# Designing a minibinder for ribosome maturation factor RimP

The target is RimP from Actinomycetota: MPGQPLKEMETRLEDLIEPLVTEAGLCLVSVDVERRGKRLVVGVTLDRQGGIDIETCAQMSEEISRYLDVENLVDESYHLEVESPGLQRVLRKPREYRCFLGREVEVILRQAFEGRQKMLGRLKAADDAGMTVVAEGEELSFPYEAVKKTRLYFESPW

The starting binder is: QTEDERMIERAREFAKDRASEEVLELIKEARVEGDRVIFLIPEKDYNFVVPIVLGELKIIVRIEEK

Co-folded model of the target and the binder:
Amino acid sequence: MPGQPLKEMETRLEDLIEPLVTEAGLCLVSVDVERRGKRLVVGVTLDRQGGIDIETCAQMSEEISRYLDVENLVDESYHLEVESPGLQRVLRKPREYRCFLGREVEVILRQAFEGRQKMLGRLKAADDAGMTVVAEGEELSFPYEAVKKTRLYFESPW
Amino acid sequence: QTEDERMIERAREFAKDRASEEVLELIKEARVEGDRVIFLIPEKDYNFVVPIVLGELKIIVRIEEK
């Protein structure tokens, strides 16, 4: 009952926001709608090759906010958060992978494949069924069902 | 130095390459809210937020209540 509308709202917002983001030369990583206390929070994660900065997030937040108002898709009070994906983001949905082609990722498999359960490589390709990583010069393809976790690789400065 | 001050320092260091000098100069103060640092920018219609849990280091523009 109550939880179902938020997931449906996420999908509708993704469809609505995607063209706006693409027109700006950015990639829509995800839309996440949740309640924090009594307040609805609409989170929009964006990316750009070379990184995204606060000014770009601010510009997009203004454009997205206006677009949501015109479409009247959120008819209660909410906070809008437009954000970068995070240095070590775990990729959650297959659709997210398309934004990170060419990026270094750490892939953890549910079961070891040829003696390796964890590998570091470059994300080469992804579609609805699976992903391809280049690890140690070798192209390896896995269905998402075989993947426990894929995260953006960033060596911590801390 | 307090824990909050250490968190704010980390957030500023993370933000240096992710914001223009103009935006950085407009930050009036910083507050800690749980594991997030909120940079208040009165001249703008948004807040600049940095969560500092290592795996979630990112920039967030938050527009309050619409």

All structures and outcomes here are computed predictions, and none has been confirmed by experiment.

## The strand pairing and its flanks

Problem: With threonine in place of binder Ile59 and histidine in place of Val61, would the variant be predicted to bind less well than the starting design, our first template?

Solution: Yes, far less well in the model. Binder Ile59 nestles against target Asp53, Ile54, Cys57 and Ser84, while binder Val61 covers target Ile54, Cys57 and Ala58. Threonine only grazes this patch, histidine turns to target Ser61, and backbone hydrogen bonds to target Ser84 and Val82 disappear. Polar side chains seem ill suited to this largely nonpolar surface.

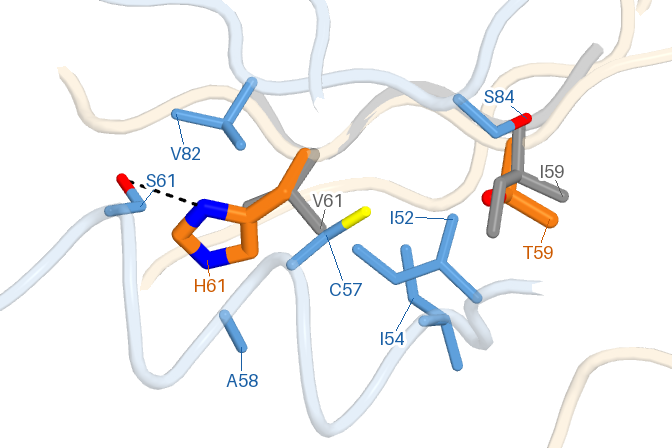
Threonine and histidine in place of Ile59 and Val61, with old side chains gray, new ones orange, and target residues, including Ile54, Cys57 and Ser61, blue. In every panel, a dashed line is a polar contact in that particular model; the discussion ignores those that don't recur across predictions.

Problem: Which direction does predicted binding move with leucine in place of binder Phe14 and lysine in place of Glu64?

Solution: Steeply downward. The phenylalanine rests on target Leu87 and the glutamate on target His79, and neither replacement keeps a steady contact. Binder Ile59 also loses some packing. Either change could be responsible.

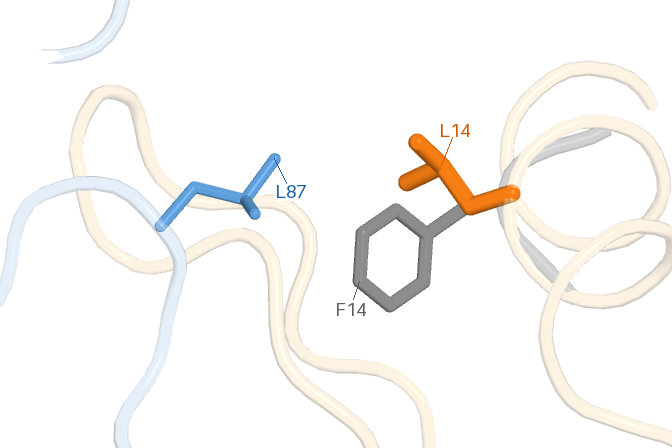
Leucine in place of Phe14, beside target Leu87.

Problem: Do methionine in place of binder Phe14 and isoleucine in place of Glu65 raise, lower or preserve predicted binding?

Solution: They lower it greatly, and the binder can no longer be placed reliably. Isoleucine cannot reproduce the glutamate's salt bridge to target Arg39, and methionine removes the ring beside target Leu87. Both are plausible causes.

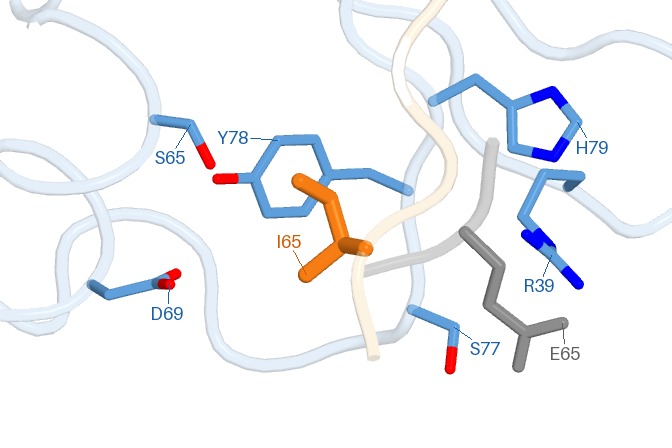
Isoleucine in place of Glu65, with target Arg39, Ser77 and His79.

Problem: Would arginine in place of binder Phe48 and glutamine in place of binder Leu54 be expected to weaken binding?

Solution: Yes, severely, and the model finds no convincing arrangement. The phenylalanine lies on target Ile54, a greasy partner that probably suits arginine poorly. The leucine has no steady target contact but may support the binder's fold.

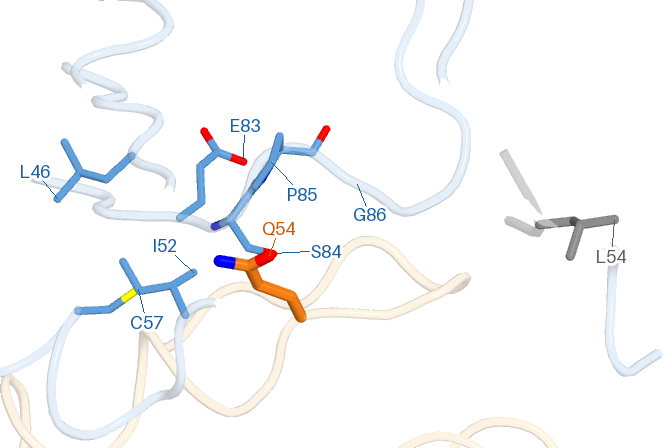
Glutamine in place of Leu54, laid onto the template's pose, with target Ile52, Cys57 and Ser84.

Problem: Where does predicted binding go with threonine in place of binder Phe48 and arginine in place of binder Leu54?

Solution: Far downward, again without a dependable pose. A second polar pair fares like the first, suggesting that at least one of these positions needs a hydrophobic side chain.

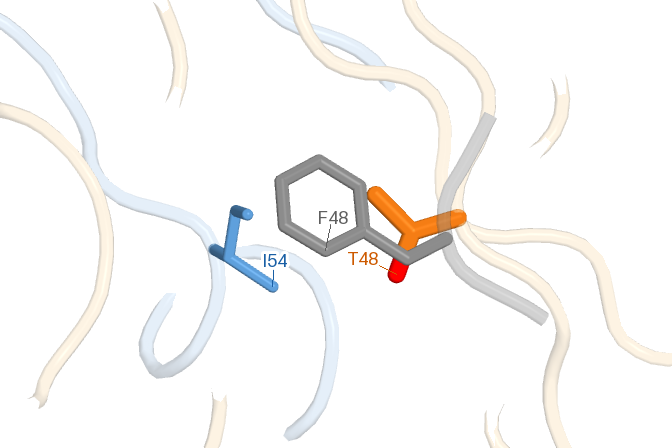
Threonine in place of Phe48, with target Ile54.

Problem: Is predicted binding raised, lowered or preserved by phenylalanine in place of binder Leu57 and tyrosine in place of Val61?

Solution: It is lowered sharply. The leucine's packing against target Leu87 and Trp158 vanishes, along with its backbone hydrogen bond. Tyrosine leaves the valine's hydrophobic patch for target Ser61 and loses the backbone bond to target Val82. The rings may be too bulky for these sites.

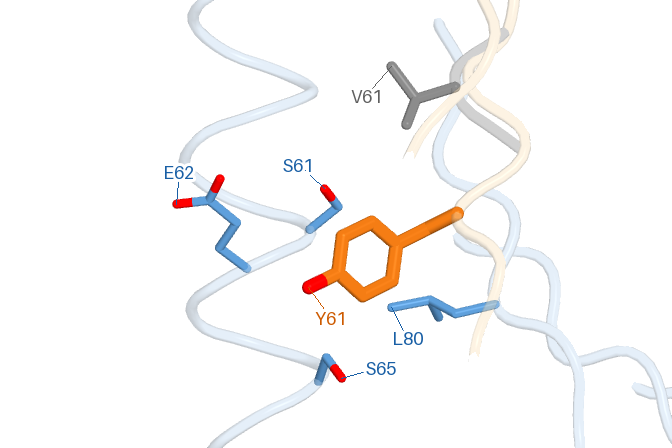
Tyrosine in place of Val61 near target Ser61 and Leu80, with the old binder laid onto the new pose.

## The charged rim and loops

Problem: Would a variant with proline in place of binder Val53 and leucine in place of Arg62 be predicted to bind less well?

Solution: No, it is predicted to bind better, and it becomes the template. Leucine still leans on target Glu81, though the arginine's salt bridge is gone. Binder Arg36 loses its own bridge to that glutamate, but also a potentially repulsive approach to target Arg36. Binder position 53 has no steady contact before or after, and the source of the gain is unclear.

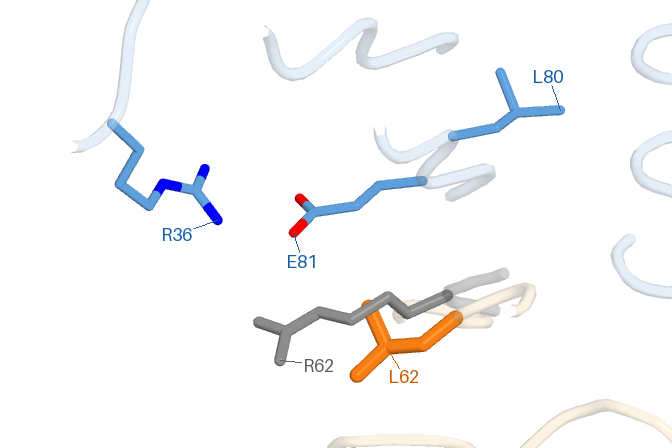
Leucine in place of Arg62, with target Arg36, Leu80 and Glu81.

Problem: Which way does predicted binding move with threonine in place of binder Asp17 and arginine in place of Glu43?

Solution: Upward, and both changes enter the template. Neither old residue holds a target contact, and of the new ones only threonine brushes target Trp158. The benefit may be indirect: binder Phe14, Phe48 and Val50 gain packing on target Trp158, Ala58 and Ile54, respectively.

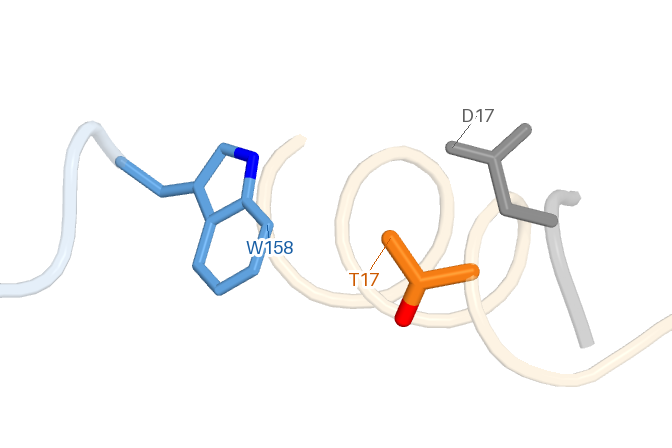
Threonine in place of Asp17, near target Trp158.

Problem: Do alanine in place of binder Arg10 and glutamate in place of Lys58 raise, lower or preserve predicted binding?

Solution: They lower it drastically, leaving the binder's placement uncertain. The arginine only skims target Trp158, whereas the lysine forms a salt bridge with target Glu83. Repulsion between two glutamates is a likely cause, though it is not tested alone.

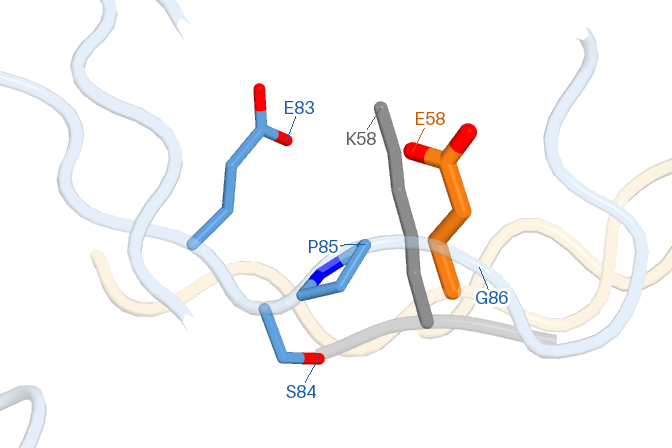
Glutamate in place of Lys58, with target Glu83 through Gly86.

Problem: Would lysine in place of binder Ser20 and histidine in place of Lys58 weaken modelled binding?

Solution: Yes, greatly, and no trustworthy pose emerges. The serine hydrogen-bonds to target Glu55, a geometry that a long lysine may not match. Histidine, being mostly neutral, is probably a poor partner for target Glu83.

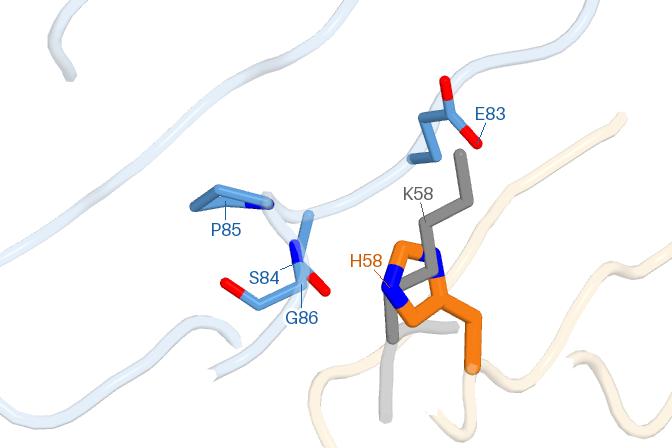
Histidine in place of Lys58, with target Glu83 through Gly86.

## Along the target helix

Problem: Which direction does predicted binding take with alanine in place of binder Val23 and isoleucine in place of Phe48?

Solution: It stays about flat, so the template stands. Alanine gives up the valine's contact with target Glu55. Isoleucine keeps the ring's contact with target Ala58 but not with target Ile54. Binder position 48 apparently accepts a hydrophobic side chain without a ring.

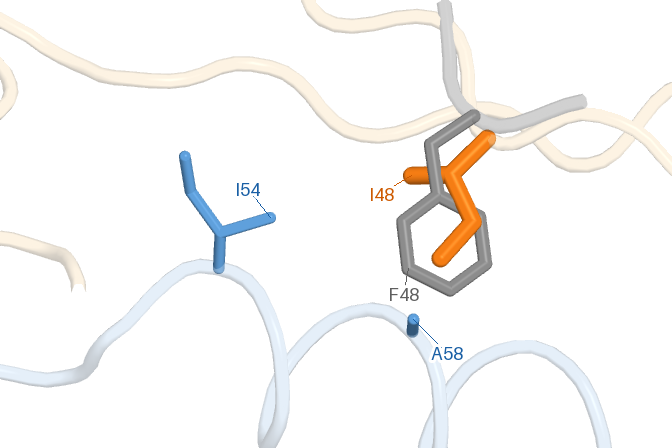
Isoleucine in place of Phe48, with target Ile54 and Ala58.

Problem: Is predicted binding raised, lowered or preserved by lysine in place of binder Arg18 and valine in place of Ile63?

Solution: It is roughly preserved, and the template is unchanged. Lysine retains the arginine's hydrogen bond to target Ile54, which joins backbones and needs no particular side chain. Valine meets target Ala58 as the isoleucine does.

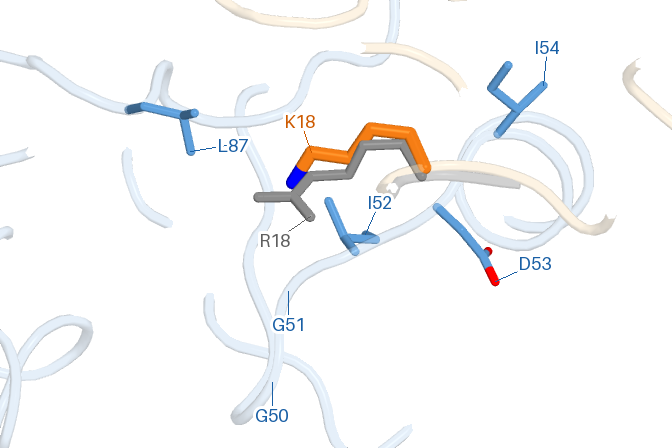
Lysine in place of Arg18, near target Asp53, Ile54 and Leu87.

Problem: Would a variant with serine in place of binder Ala19 and arginine in place of Tyr46 be expected to bind less well?

Solution: No, about as well in the model, and neither change is kept. Serine retains the alanine's packing on target Ile54 and adds a hydrogen bond to target Glu55. Arginine turns a glancing contact with target Glu62 into a salt bridge. These new bonds may only repay the cost of shedding water.

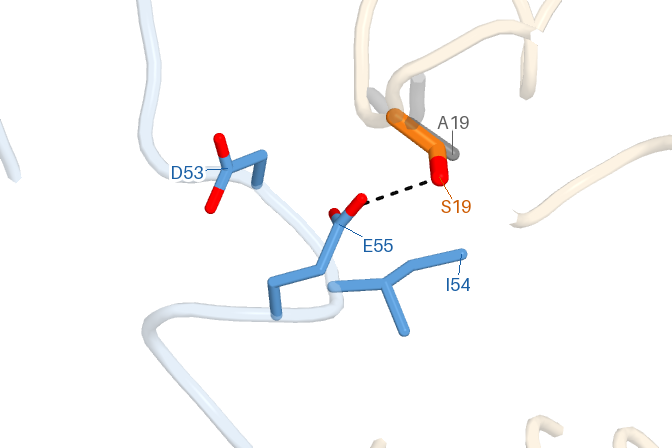
Serine in place of Ala19, with target Asp53, Ile54 and Glu55.

Problem: Where does predicted binding go with valine in place of binder Ile60 and serine in place of Val61?

Solution: A long way down. The new valine still touches target Glu81 and Glu83. Serine keeps the backbone bond to target Val82 but loses the packing on target Ile54, Cys57 and Ala58. The binder shifts, and its Ala19, Phe48 and Val50 lose contacts too. Backbone pairing seems insufficient without a nonpolar side chain here.

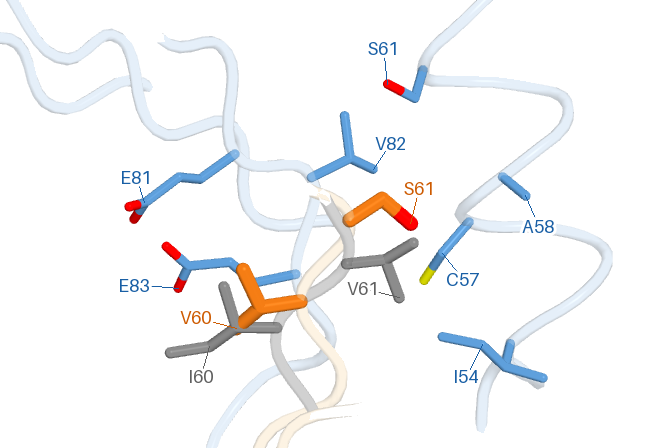
Valine and serine in place of Ile60 and Val61, with target Ile54, Cys57, Ala58 and Glu81 through Glu83.

## The binder's sheet and the interface edges

Problem: Do alanine in place of binder Leu40 and threonine in place of Pro51 raise, lower or preserve predicted binding?

Solution: They raise it, and this variant becomes the template. Neither position has a steady target contact before or after. Elsewhere, binder Arg18 gains packing on target Asp53 and Leu87, and binder Val23 on target Ile54, while other contacts fade. Removing a proline from a strand may let the fold settle differently, but the contacts give no clear explanation.

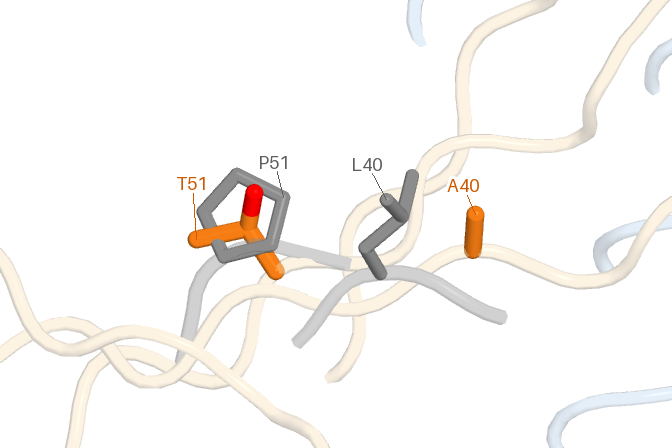
Alanine and threonine in place of Leu40 and Pro51, with no target residue near enough to draw.

Problem: Would asparagine in place of binder Ser20 and tyrosine in place of Leu62 weaken predicted binding?

Solution: No, it stays much the same, as does the template. Asparagine keeps the serine's hydrogen bonds to target Glu55 and adds packing there. Tyrosine trades the leucine's contact with target Glu81 for one with target His79. Neither change is carried forward.

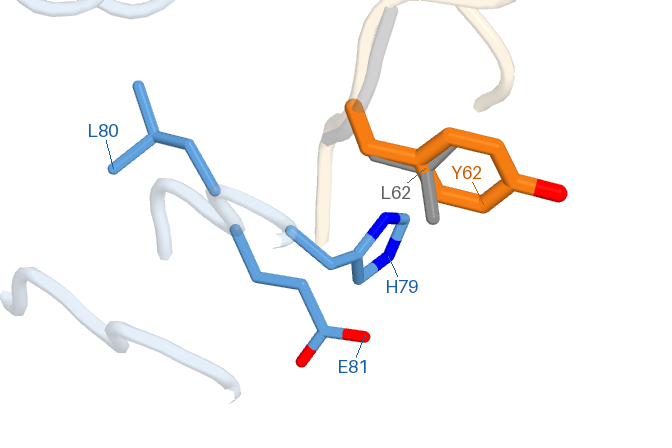
Tyrosine in place of Leu62, with target His79, Leu80 and Glu81.

Problem: Which way does predicted binding move with arginine in place of binder Phe14 and threonine in place of Ser20?

Solution: Sharply downward. Threonine maintains the bonds to target Glu55, but arginine lies on target Trp158 instead of target Leu87. Binder Arg18, Ala19 and Leu57 also lose packing. Suspicion falls on the missing ring, since every variant lacking it fares badly, though always alongside another change.

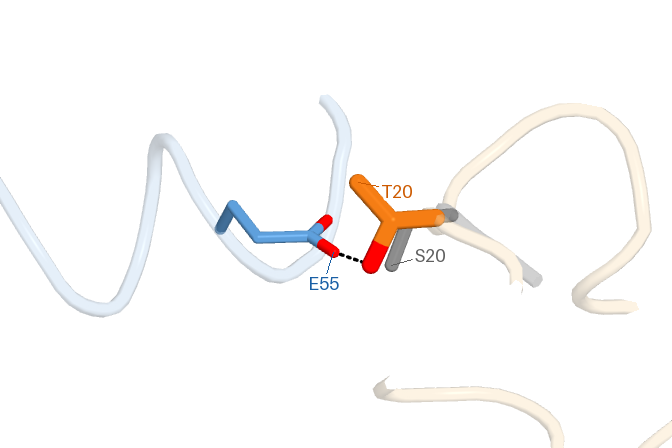
Threonine in place of Ser20, beside target Glu55.

Problem: Is predicted binding raised, lowered or preserved by arginines in place of binder Val23 and Glu56?

Solution: It is lowered. Binder Arg23 gains a salt bridge to target Glu55 but loses the valine's contact with target Ile54. Binder Arg56 merely grazes target Gly86 and Leu87, and the backbone bond to the latter is gone. The new bridge apparently does not offset these losses.

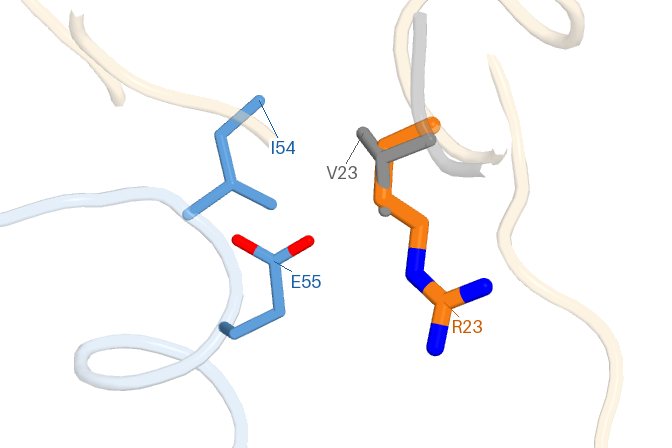
Arginine in place of Val23, with target Ile54 and Glu55.

Problem: Would a variant with aspartate in place of binder Thr17 and arginine in place of Leu62 be predicted to bind less well?

Solution: No, it is predicted to bind about as well, and the template stays. Binder position 17 has no steady contact either way, and the leucine's packing on target Glu81 becomes a faint touch. Both changes restore starting residues, hinting that the earlier gains owe more to binder Pro53 and Arg43, although neither is tested alone.

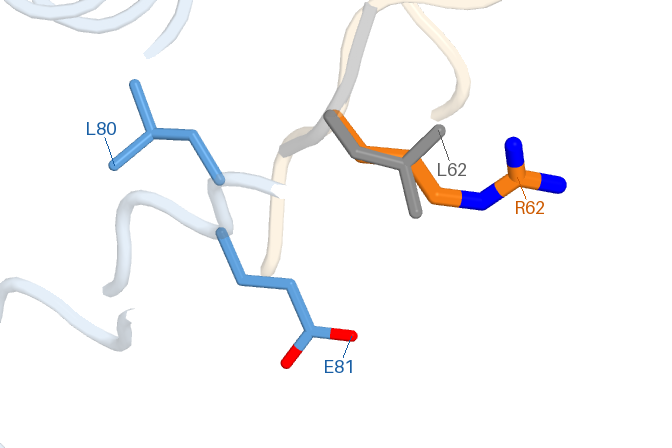
Arginine in place of Leu62, with target Leu80 and Glu81.

## The whole interface

The best design overall is: QTEDERMIERAREFAKTRASEEVLELIKEARVEGDRVIFAIPRKDYNFVVTIPLGELKIIVLIEEK

It carries Thr17, Ala40, Arg43, Thr51, Pro53 and Leu62, and is predicted to bind far better than the start, with a confidently modelled interface. Of these residues, only Leu62 steadily touches the target.

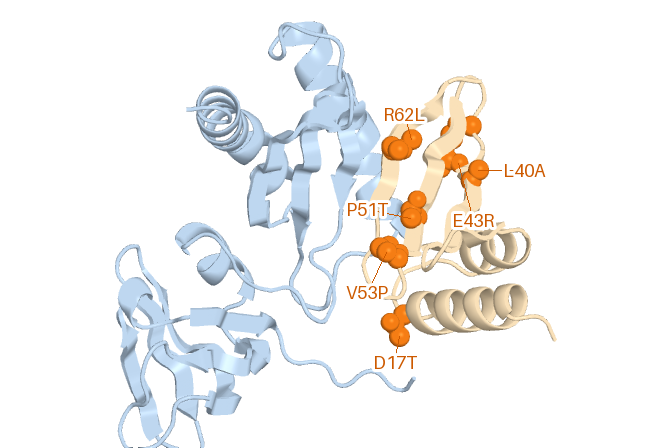
The final complex, with the target pale blue, the binder pale orange, and side chains that differ from the start as orange spheres.

The predictions favor a binder whose backbone pairs with target Val82, Ser84 and Leu87, backed by aliphatic side chains at binder Leu57, Ile59 and Val61. Position 61 appears to need a compact nonpolar residue against the target helix. Around this core, they favor binder Phe14's ring on target Leu87, binder Lys58's positive charge opposite target Glu83, and serine or asparagine at binder position 20 for target Glu55. Keeping binder positions 48 and 54 hydrophobic, and retaining binder Glu56 and Glu65, also looks prudent.

Because changes come in pairs, these preferences remain inferences. The predictions argue against polar or bulky residues in the central patch and against trading packing or backbone bonds for salt bridges. They favor leaving that core intact and varying the positions behind and beside it.